Biochemist: How does a small helical protein grip a site made mostly of loops, where glycines and serines offer little to bury and polar groups lie beside a few greasy side chains? The target is outer membrane protein class 4 from Alphaproteobacteria, possibly just one domain of it, and the binder is a 72-residue minibinder.

The target sequence: MIRTVLTALITVCAAGAQAQSIITLDDLDLGAPAPAPQASAADEMKDCILNPSACDNAEYGGGAAFSLEDVVNLGVIDHAEAKAQPQVAKAAPLPSIDIEILFAYDSDDLTPQAQGKLAELVQVLRDPRFDDQMLLFVGHTDGVGSASYNTALSQRRAQAVARYVQDVMDLPPSRIDARGVGFSRLKNVRNPDAAENRRVQLVLVQR

The starting binder: SIKEMQFRNRLIKIYEDFVANPGATLDEFDKAMNEVEGEILAEPELSEDEVNRLLALIVDLIGMYEAIKDAQ

Computed backbone of the complex, before any changes:
Amino acid sequence: MIRTVLTALITVCAAGAQAQSIITLDDLDLGAPAPAPQASAADEMKDCILNPSACDNAEYGGGAAFSLEDVVNLGVIDHAEAKAQPQVAKAAPLPSIDIEILFAYDSDDLTPQAQGKLAELVQVLRDPRFDDQMLLFVGHTDGVGSASYNTALSQRRAQAVARYVQDVMDLPPSRIDARGVGFSRLKNVRNPDAAENRRVQLVLVQR
Amino acid sequence: SIKEMQFRNRLIKIYEDFVANPGATLDEFDKAMNEVEGEILAEPELSEDEVNRLLALIVDLIGMYEAIKDAQ
Repeated sequence: MIRTVLTALITVCAAGAQAQSIITLDDLDLGAPAPAPQASAADEMKDCILNPSACDNAEYGGGAAFSLEDVVNLGVIDHAEAKAQPQVAKAAPLPSIDIEILFAYDSDDLTPQAQGKLAELVQVLRDPRFDDQMLLFVGHTDGVGSASYNTALSQRRAQAVARYVQDVMDLPPSRIDARGVGFSRLKNVRNPDAAENRRVQLVLVQR
Repeated sequence: SIKEMQFRNRLIKIYEDFVANPGATLDEFDKAMNEVEGEILAEPELSEDEVNRLLALIVDLIGMYEAIKDAQ
């Protein structure tokens, strides 16, 4: 009598509780001991570049739309190169990713945090499917300060990012370029001093 | 919108007035553009696309004015 009751109670109660805990372990995005976030961030960066409509990351997605026409207007490619593309493709947004880059105040020096993010981006860009792309880095500022100052600052910052990536990946000059656009393309218009406006955007240009 | 057109016309007018005044400086023009920028960013009737078009116009006008002052 005692053996039968003990066996039945132990078996049934234990199994159900642990299954429920495992289901809430999707909230264990939580419980995953943060392996170097680089692997997770690099995978997420790649997904956002390749599948922009499915990009849920607020930093990487929702960037300014650059078309081939915009790239011509920035002086990155000439009009003849753009004309080689189908007209519909010329108006379509190019693949891009936004990276919030921390610079020291009034500086174009890359912080260790910025270099860490760029190293993850470089890991993504080593994928052979990007080998025929030109890498255009577009610098953006927040809405604070003058247009002339912010355009110049964003240009220097985009150049610093492009030089870092170029050096690490050993890229020829034909594969990489940089432009600053100041505050002409705010990401958060209603909070113009927001960190999400202070970013460098990688735009991929087919070559 | 009517607000975007009013801001656009105002920016162009300021640019034309500065070009017509050879004594004006880039610093003065930049300050004038920054004042209008503040008003654009604070305007609740402008959409995000309208704000960004007007900010892009400010950046373009600054670049055009810099080229004029550099040639002088």

Structural biologist: Every structure and binding effect we discuss is inferred by computation, not measured. Each mutant carries one swap and is compared with the reference, the best design so far, beginning with the starting binder.

Biochemist: In the binder's second helix, what happens with aspartate 30 to lysine?

Structural biologist: Predicted binding is weaker. Asp30 hydrogen-bonds to the target's Ser146 and Ser148, whereas the mutant cannot be placed reliably. A carboxylate accepts hydrogen bonds from serine hydroxyls, and lysine's ammonium group cannot, which may explain the loss.

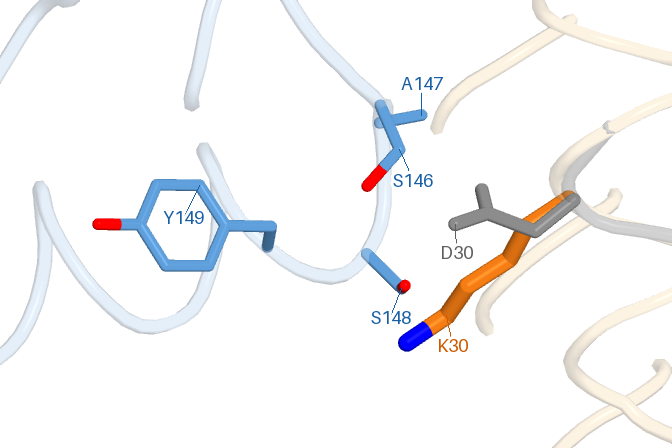
Aspartate 30 to lysine, laid onto the earlier pose, with the old side chain gray, the new one orange and target Ser146 to Tyr149 blue. The close-ups each come from a single predicted structure, whose polar contacts are dashed; a bond that most other predictions lack is treated as absent in the text.

Biochemist: And leucine 55 to tryptophan, in the third helix?

Structural biologist: The calculation disfavors it. Leu55 rests against the target's Phe183 and Leu186, and with tryptophan no dependable binding arrangement emerges. The indole may be too large for a space that suits leucine.

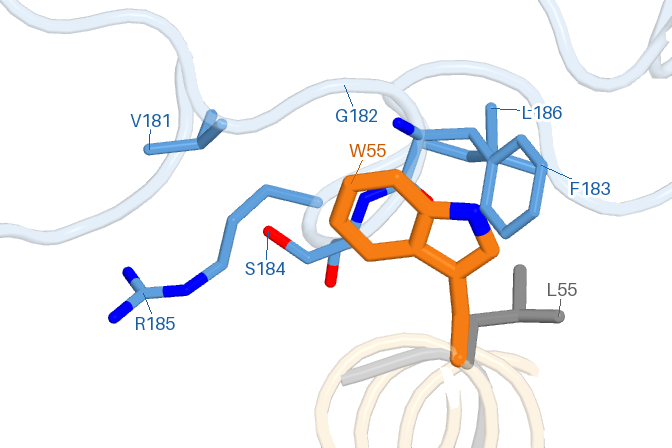
Leucine 55 to tryptophan, laid onto the earlier pose beside target Phe183 and Leu186.

Biochemist: What about aspartate 30 to glutamate, which keeps the charge?

Structural biologist: The modelled interface deteriorates. The binder's placement becomes uncertain, so the bonds to target Ser146 and Ser148 have no clear replacement. I infer that length matters here, since glutamate holds the same carboxylate one carbon farther out.

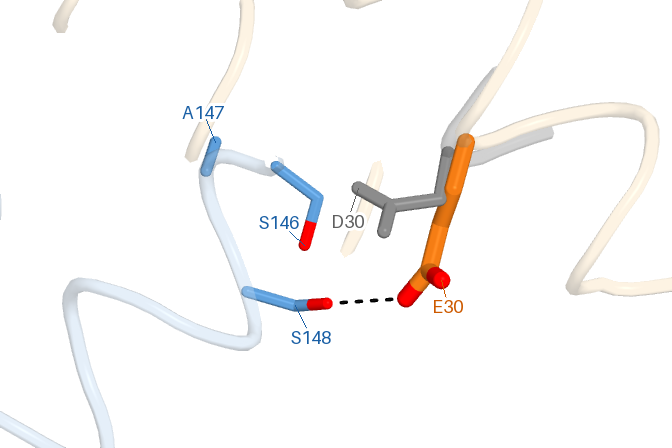
Aspartate 30 to glutamate, with target Ser146, Ala147 and Ser148.

Biochemist: How does leucine 41 to glycine fare, in the second helix?

Structural biologist: It is less likely to bind, by the model. Leu41 lies against the target's Pro192, and the mutant has no convincing docked position. Glycine removes the nonpolar side chain and tends to loosen helices, and either could contribute.

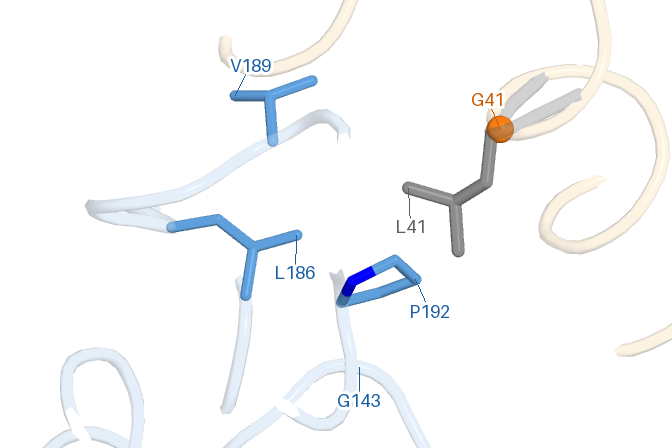
Leucine 41 to glycine, laid onto the earlier pose near target Leu186, Val189 and Pro192.

Biochemist: On the same helix, asparagine 34 to tyrosine?

Structural biologist: That swap is disfavored by the calculation. Asn34 only grazes the target's Gly145 and Ser146, and with tyrosine the complex is poorly defined. Perhaps a large ring has no room beside that loop.

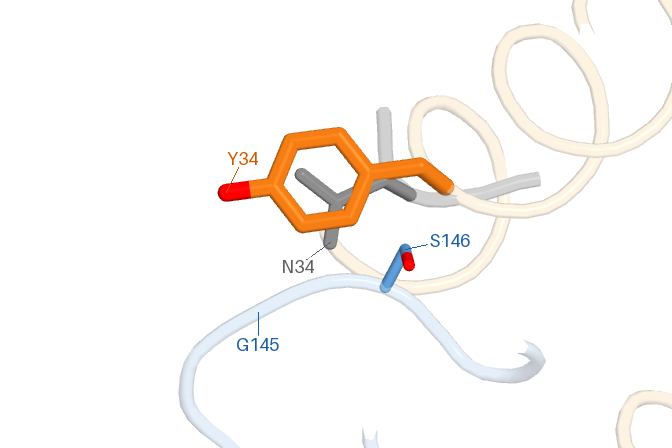
Asparagine 34 to tyrosine, beside target Gly145 and Ser146.

Biochemist: What does leucine 55 to isoleucine do?

Structural biologist: It weakens predicted binding. Leucine's fit against target Phe183 and Leu186 gives way to an uncertain placement. Isoleucine is equally large but branches closer to the backbone, suggesting that shape counts as well as greasiness.

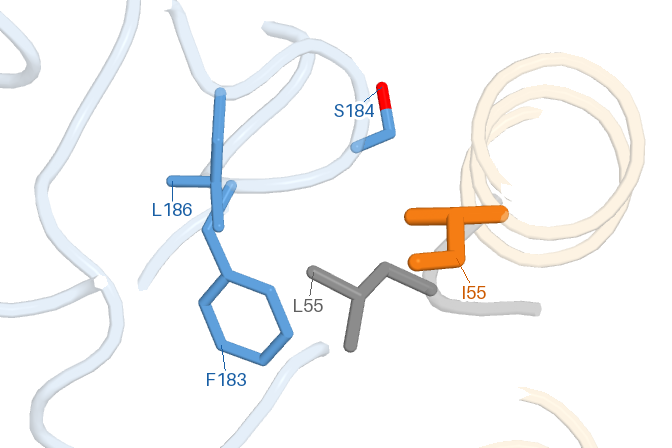
Leucine 55 to isoleucine, with target Phe183, Ser184 and Leu186.

Biochemist: And glutamate 48 to phenylalanine, early in the third helix?

Structural biologist: By the model, binding becomes less likely. Glu48 leans on the target's Val189. A ring might seem a natural partner for valine, but the mutant's position is too doubtful for contacts to explain the result.

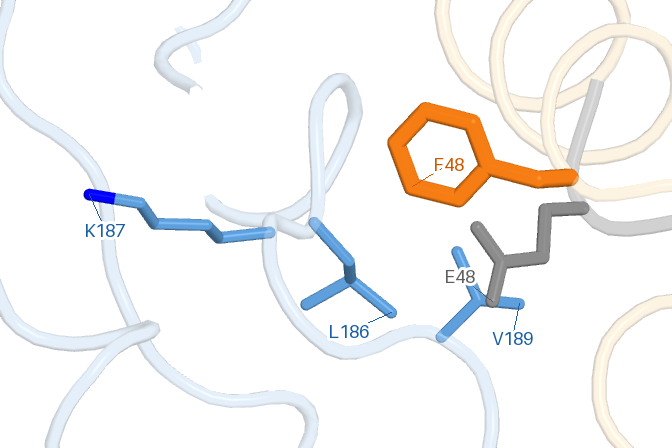
Glutamate 48 to phenylalanine, near target Leu186, Lys187 and Val189.

Biochemist: One turn along, asparagine 52 to glutamine?

Structural biologist: Predicted binding is about the same, so the starting binder remains the reference. Both amides hydrogen-bond to the backbone of target Leu186, while packing shifts from target Arg185 to Val189. Preserving that bond may be why the extra length is tolerated.

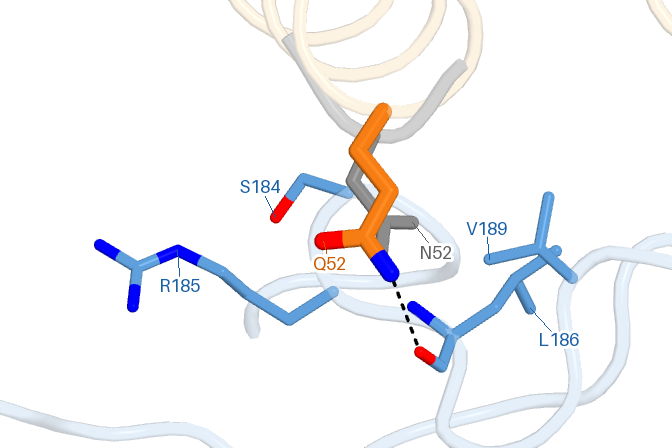
Asparagine 52 to glutamine, with target Arg185, Leu186 and Val189.

Biochemist: Back in the second helix, what about glutamate 37 to lysine?

Structural biologist: The modelled interface improves greatly, and this mutant becomes the reference. Glu37 simply rests on the target's Phe183. Lys37 keeps that contact and adds hydrogen bonds to the backbone of target Gly143 and Gly145. Backbone carbonyls need a donor, which glutamate lacks, so lysine probably serves both surfaces, with its hydrocarbon stem against the ring and its tip at the loop.

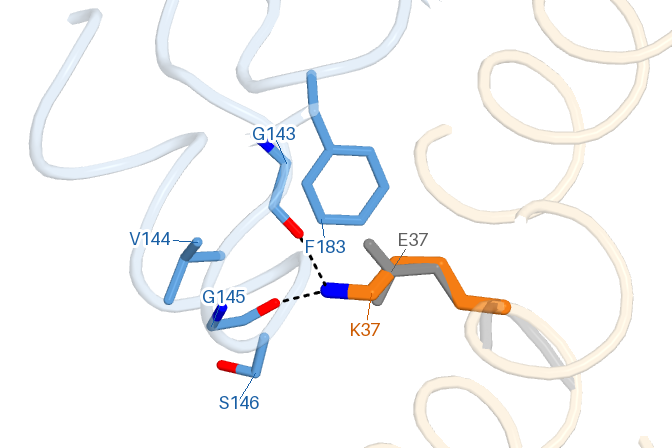
Glutamate 37 to lysine, with the old binder laid onto the new pose near target Gly143, Gly145 and Phe183.

Biochemist: With Lys37 in place, how does leucine 55 to serine do?

Structural biologist: Predicted binding is far weaker. Ser55 touches the target's Phe183 and Ser184 but no longer reaches Leu186, and the binder's Ile58 loses contact with Phe183. A small polar residue apparently leaves this hydrophobic patch poorly covered.

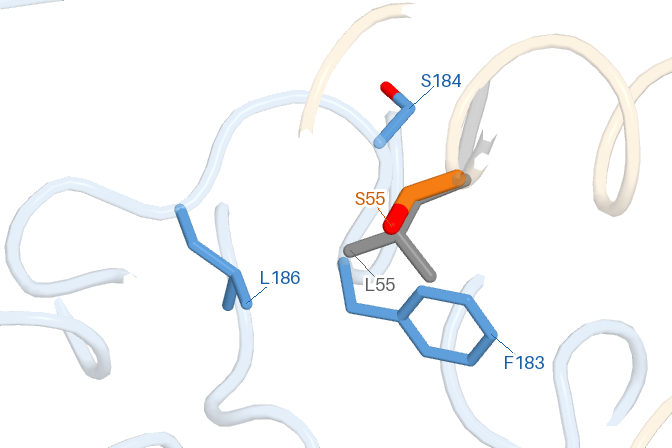
Leucine 55 to serine, with target Phe183, Ser184 and Leu186.

Biochemist: And aspartate 60 to proline, in the third helix?

Structural biologist: The calculation strongly disfavors it. Neither residue makes lasting contact with the target, yet binder Asn52 stops packing against target Leu186, and binder Val59 leaves target Phe183. Proline lacks the backbone hydrogen a helix needs, so it probably distorts the helix carrying those residues.

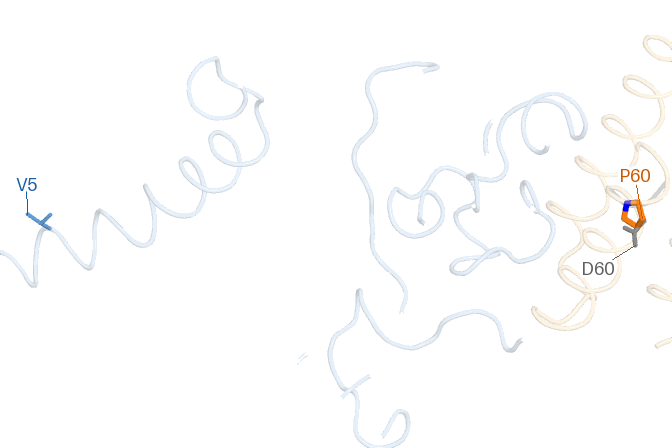
Aspartate 60 to proline, with target Val5.

Biochemist: What comes of leucine 41 to phenylalanine?

Structural biologist: Predicted binding is stronger, and Phe41 joins Lys37 in the reference. Leucine meets the target's Pro192, while phenylalanine reaches both Pro192 and Leu186. The broader ring seems to bridge these nonpolar side chains, consistent with glycine's poor showing here.

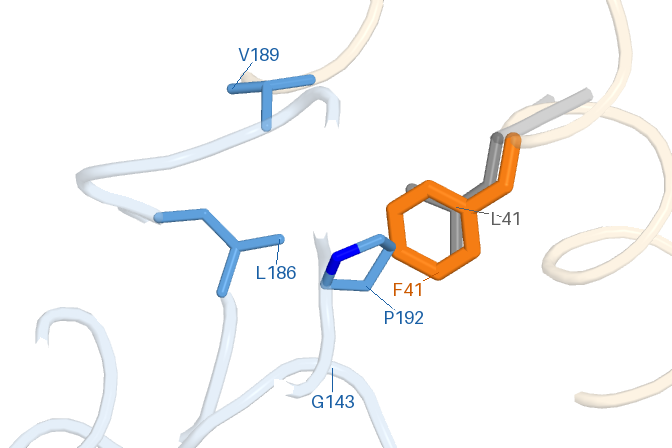
Leucine 41 to phenylalanine, with target Leu186, Val189 and Pro192.

Biochemist: Against this reference, what does asparagine 52 to glutamine do?

Structural biologist: The calculation has no real preference, and Asn52 stays. Glutamine trades packing against target Arg185 and Leu186 for Val189, but again keeps the hydrogen bond to the Leu186 backbone. Either amide appears able to do that job.

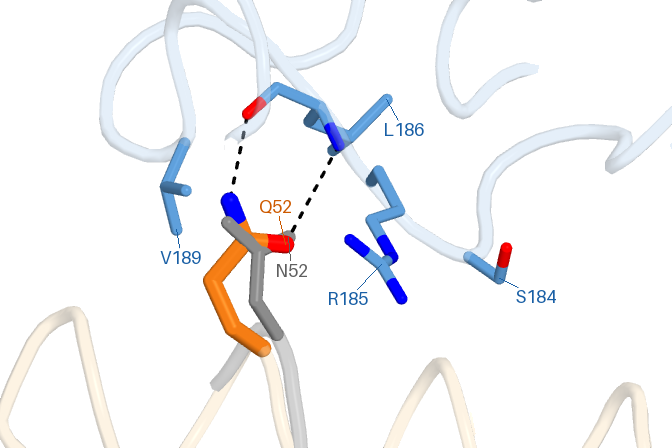
Asparagine 52 to glutamine, beside target Ser184, Arg185, Leu186 and Val189.

Biochemist: How about alanine 56 to valine, in the third helix?

Structural biologist: The modelled interface deteriorates sharply. Ala56 just brushes the target's Ser184. Valine presses against it, and binder Asn52 loses its packing with target Leu186. The added bulk may push the helix away, and valine also suits helices less well than alanine does.

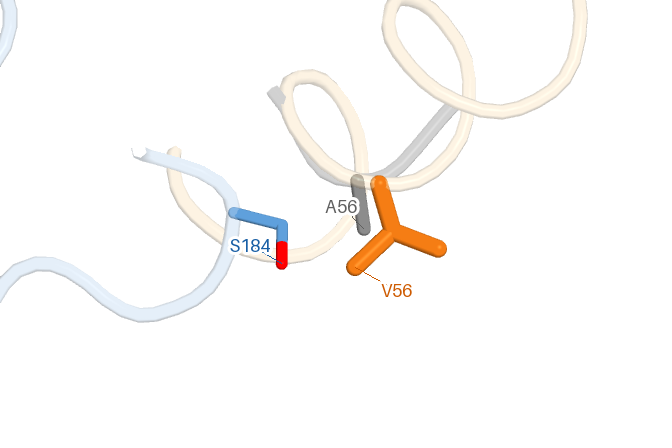
Alanine 56 to valine, beside target Ser184.

Biochemist: And aspartate 30 to leucine?

Structural biologist: That mutant is much less likely to bind, by the model. In this reference, Asp30 hydrogen-bonds to target Ser146 and Ser148 and to the backbone of Ala147. With leucine, no trustworthy complex emerges. It has roughly aspartate's shape but no acceptor atoms, so alongside lysine and glutamate it suggests a need for a short hydrogen-bond acceptor.

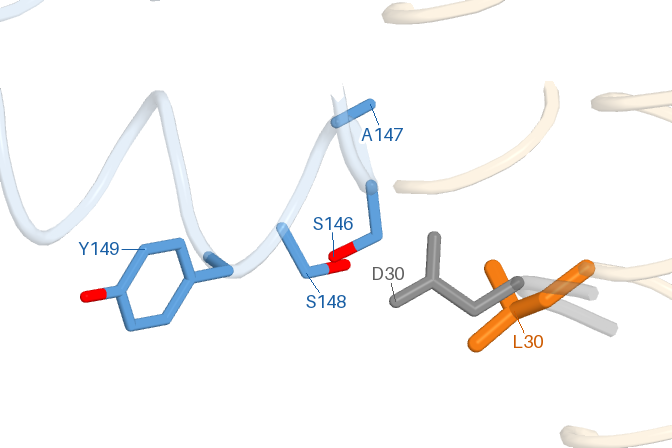
Aspartate 30 to leucine, with target Ser146 to Tyr149.

Biochemist: What happens with glutamate 48 to valine?

Structural biologist: Predicted binding weakens. Valine still touches the target's Val189, while binder Asn52 loses its packing with target Leu186. Glutamine at 52 sheds that same contact without a penalty, so the contacts don't fully explain this result.

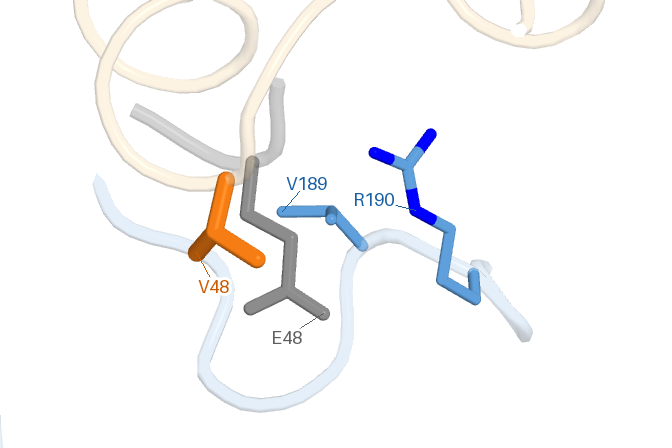
Glutamate 48 to valine, near target Val189 and Arg190.

Biochemist: What about phenylalanine 41 to lysine?

Structural biologist: It is heavily disfavored by the calculation. The ring's contacts with target Leu186 and Pro192 disappear, lysine finds no consistent partner, and the binder sits differently. A charged tip is presumably costly to bury against that nonpolar surface.

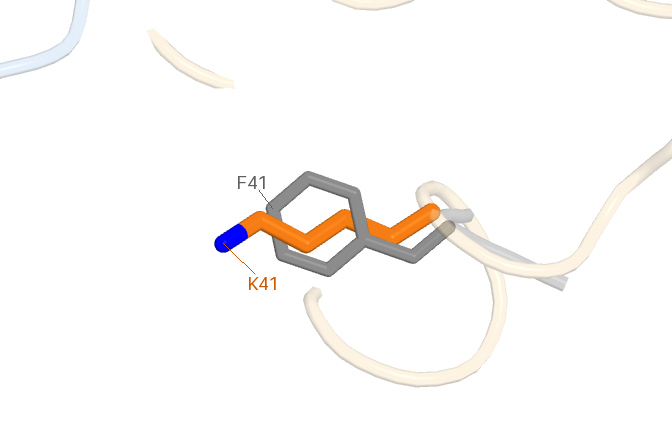
Phenylalanine 41 to lysine, with the old binder laid onto the new pose and no target residue close enough to draw.

Biochemist: And isoleucine 62 to threonine, in the third helix?

Structural biologist: The modelled interface improves, and the swap is kept. Both residues sit against the target's Ala147 and Ser148. Nearby, binder Leu26 gains contact with Ser148, and binder Asp30 now packs against target Ser146 instead of hydrogen-bonding to it. A smaller, more polar side chain may suit this serine-rich edge, though the contacts don't settle the reason.

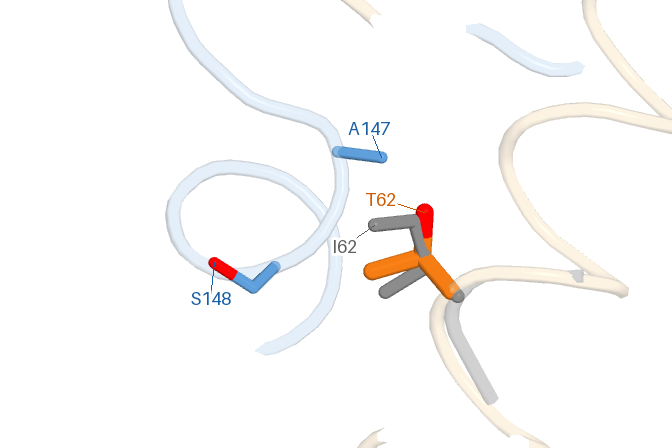
Isoleucine 62 to threonine, with target Ala147 and Ser148.

Biochemist: Which design ranks highest overall?

Structural biologist: The one combining glutamate 37 to lysine, leucine 41 to phenylalanine and isoleucine 62 to threonine. Its predicted binding is far stronger than the starting binder's, and its interface is modelled with confidence.

Its sequence: SIKEMQFRNRLIKIYEDFVANPGATLDEFDKAMNEVKGEIFAEPELSEDEVNRLLALIVDLTGMYEAIKDAQ

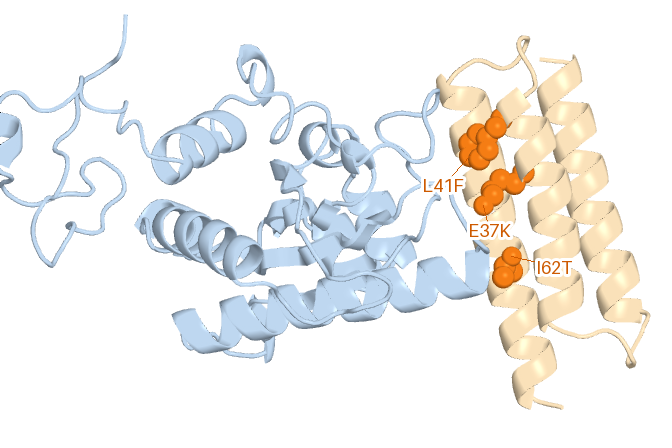
The whole final complex, with the target pale blue, the binder pale orange and the side chains that differ from the start as orange spheres.

Biochemist: So what does this target want from a binder?

Structural biologist: The predictions favor well-fitted nonpolar cover for the target's Phe183, Leu186 and Pro192. On the binder, that means an aromatic ring at 41 and leucine at 55, supported by Ile58 and Val59, with Glu48 and Val51 against target Val189.

Around that patch, they favor polar groups matched to the target's backbone and serines. Binder Lys37 donates hydrogen bonds to the glycine loop, Asp30 bonds to target Ser148, an amide at 52 meets the backbone of target Leu186, and the backbone of binder Leu46 bonds to target Arg190. At binder position 62, threonine is preferred to isoleucine.

They disfavor lengthening Asp30 or making it nonpolar, reshaping Leu55, and putting glycine or lysine at 41. They also argue against tyrosine at 34, valine at 56, phenylalanine or valine at 48, and proline within the third helix. In these models, extra hydrophobic bulk pays off at 41, where it spans a nonpolar surface, but not at the other positions where it is tried.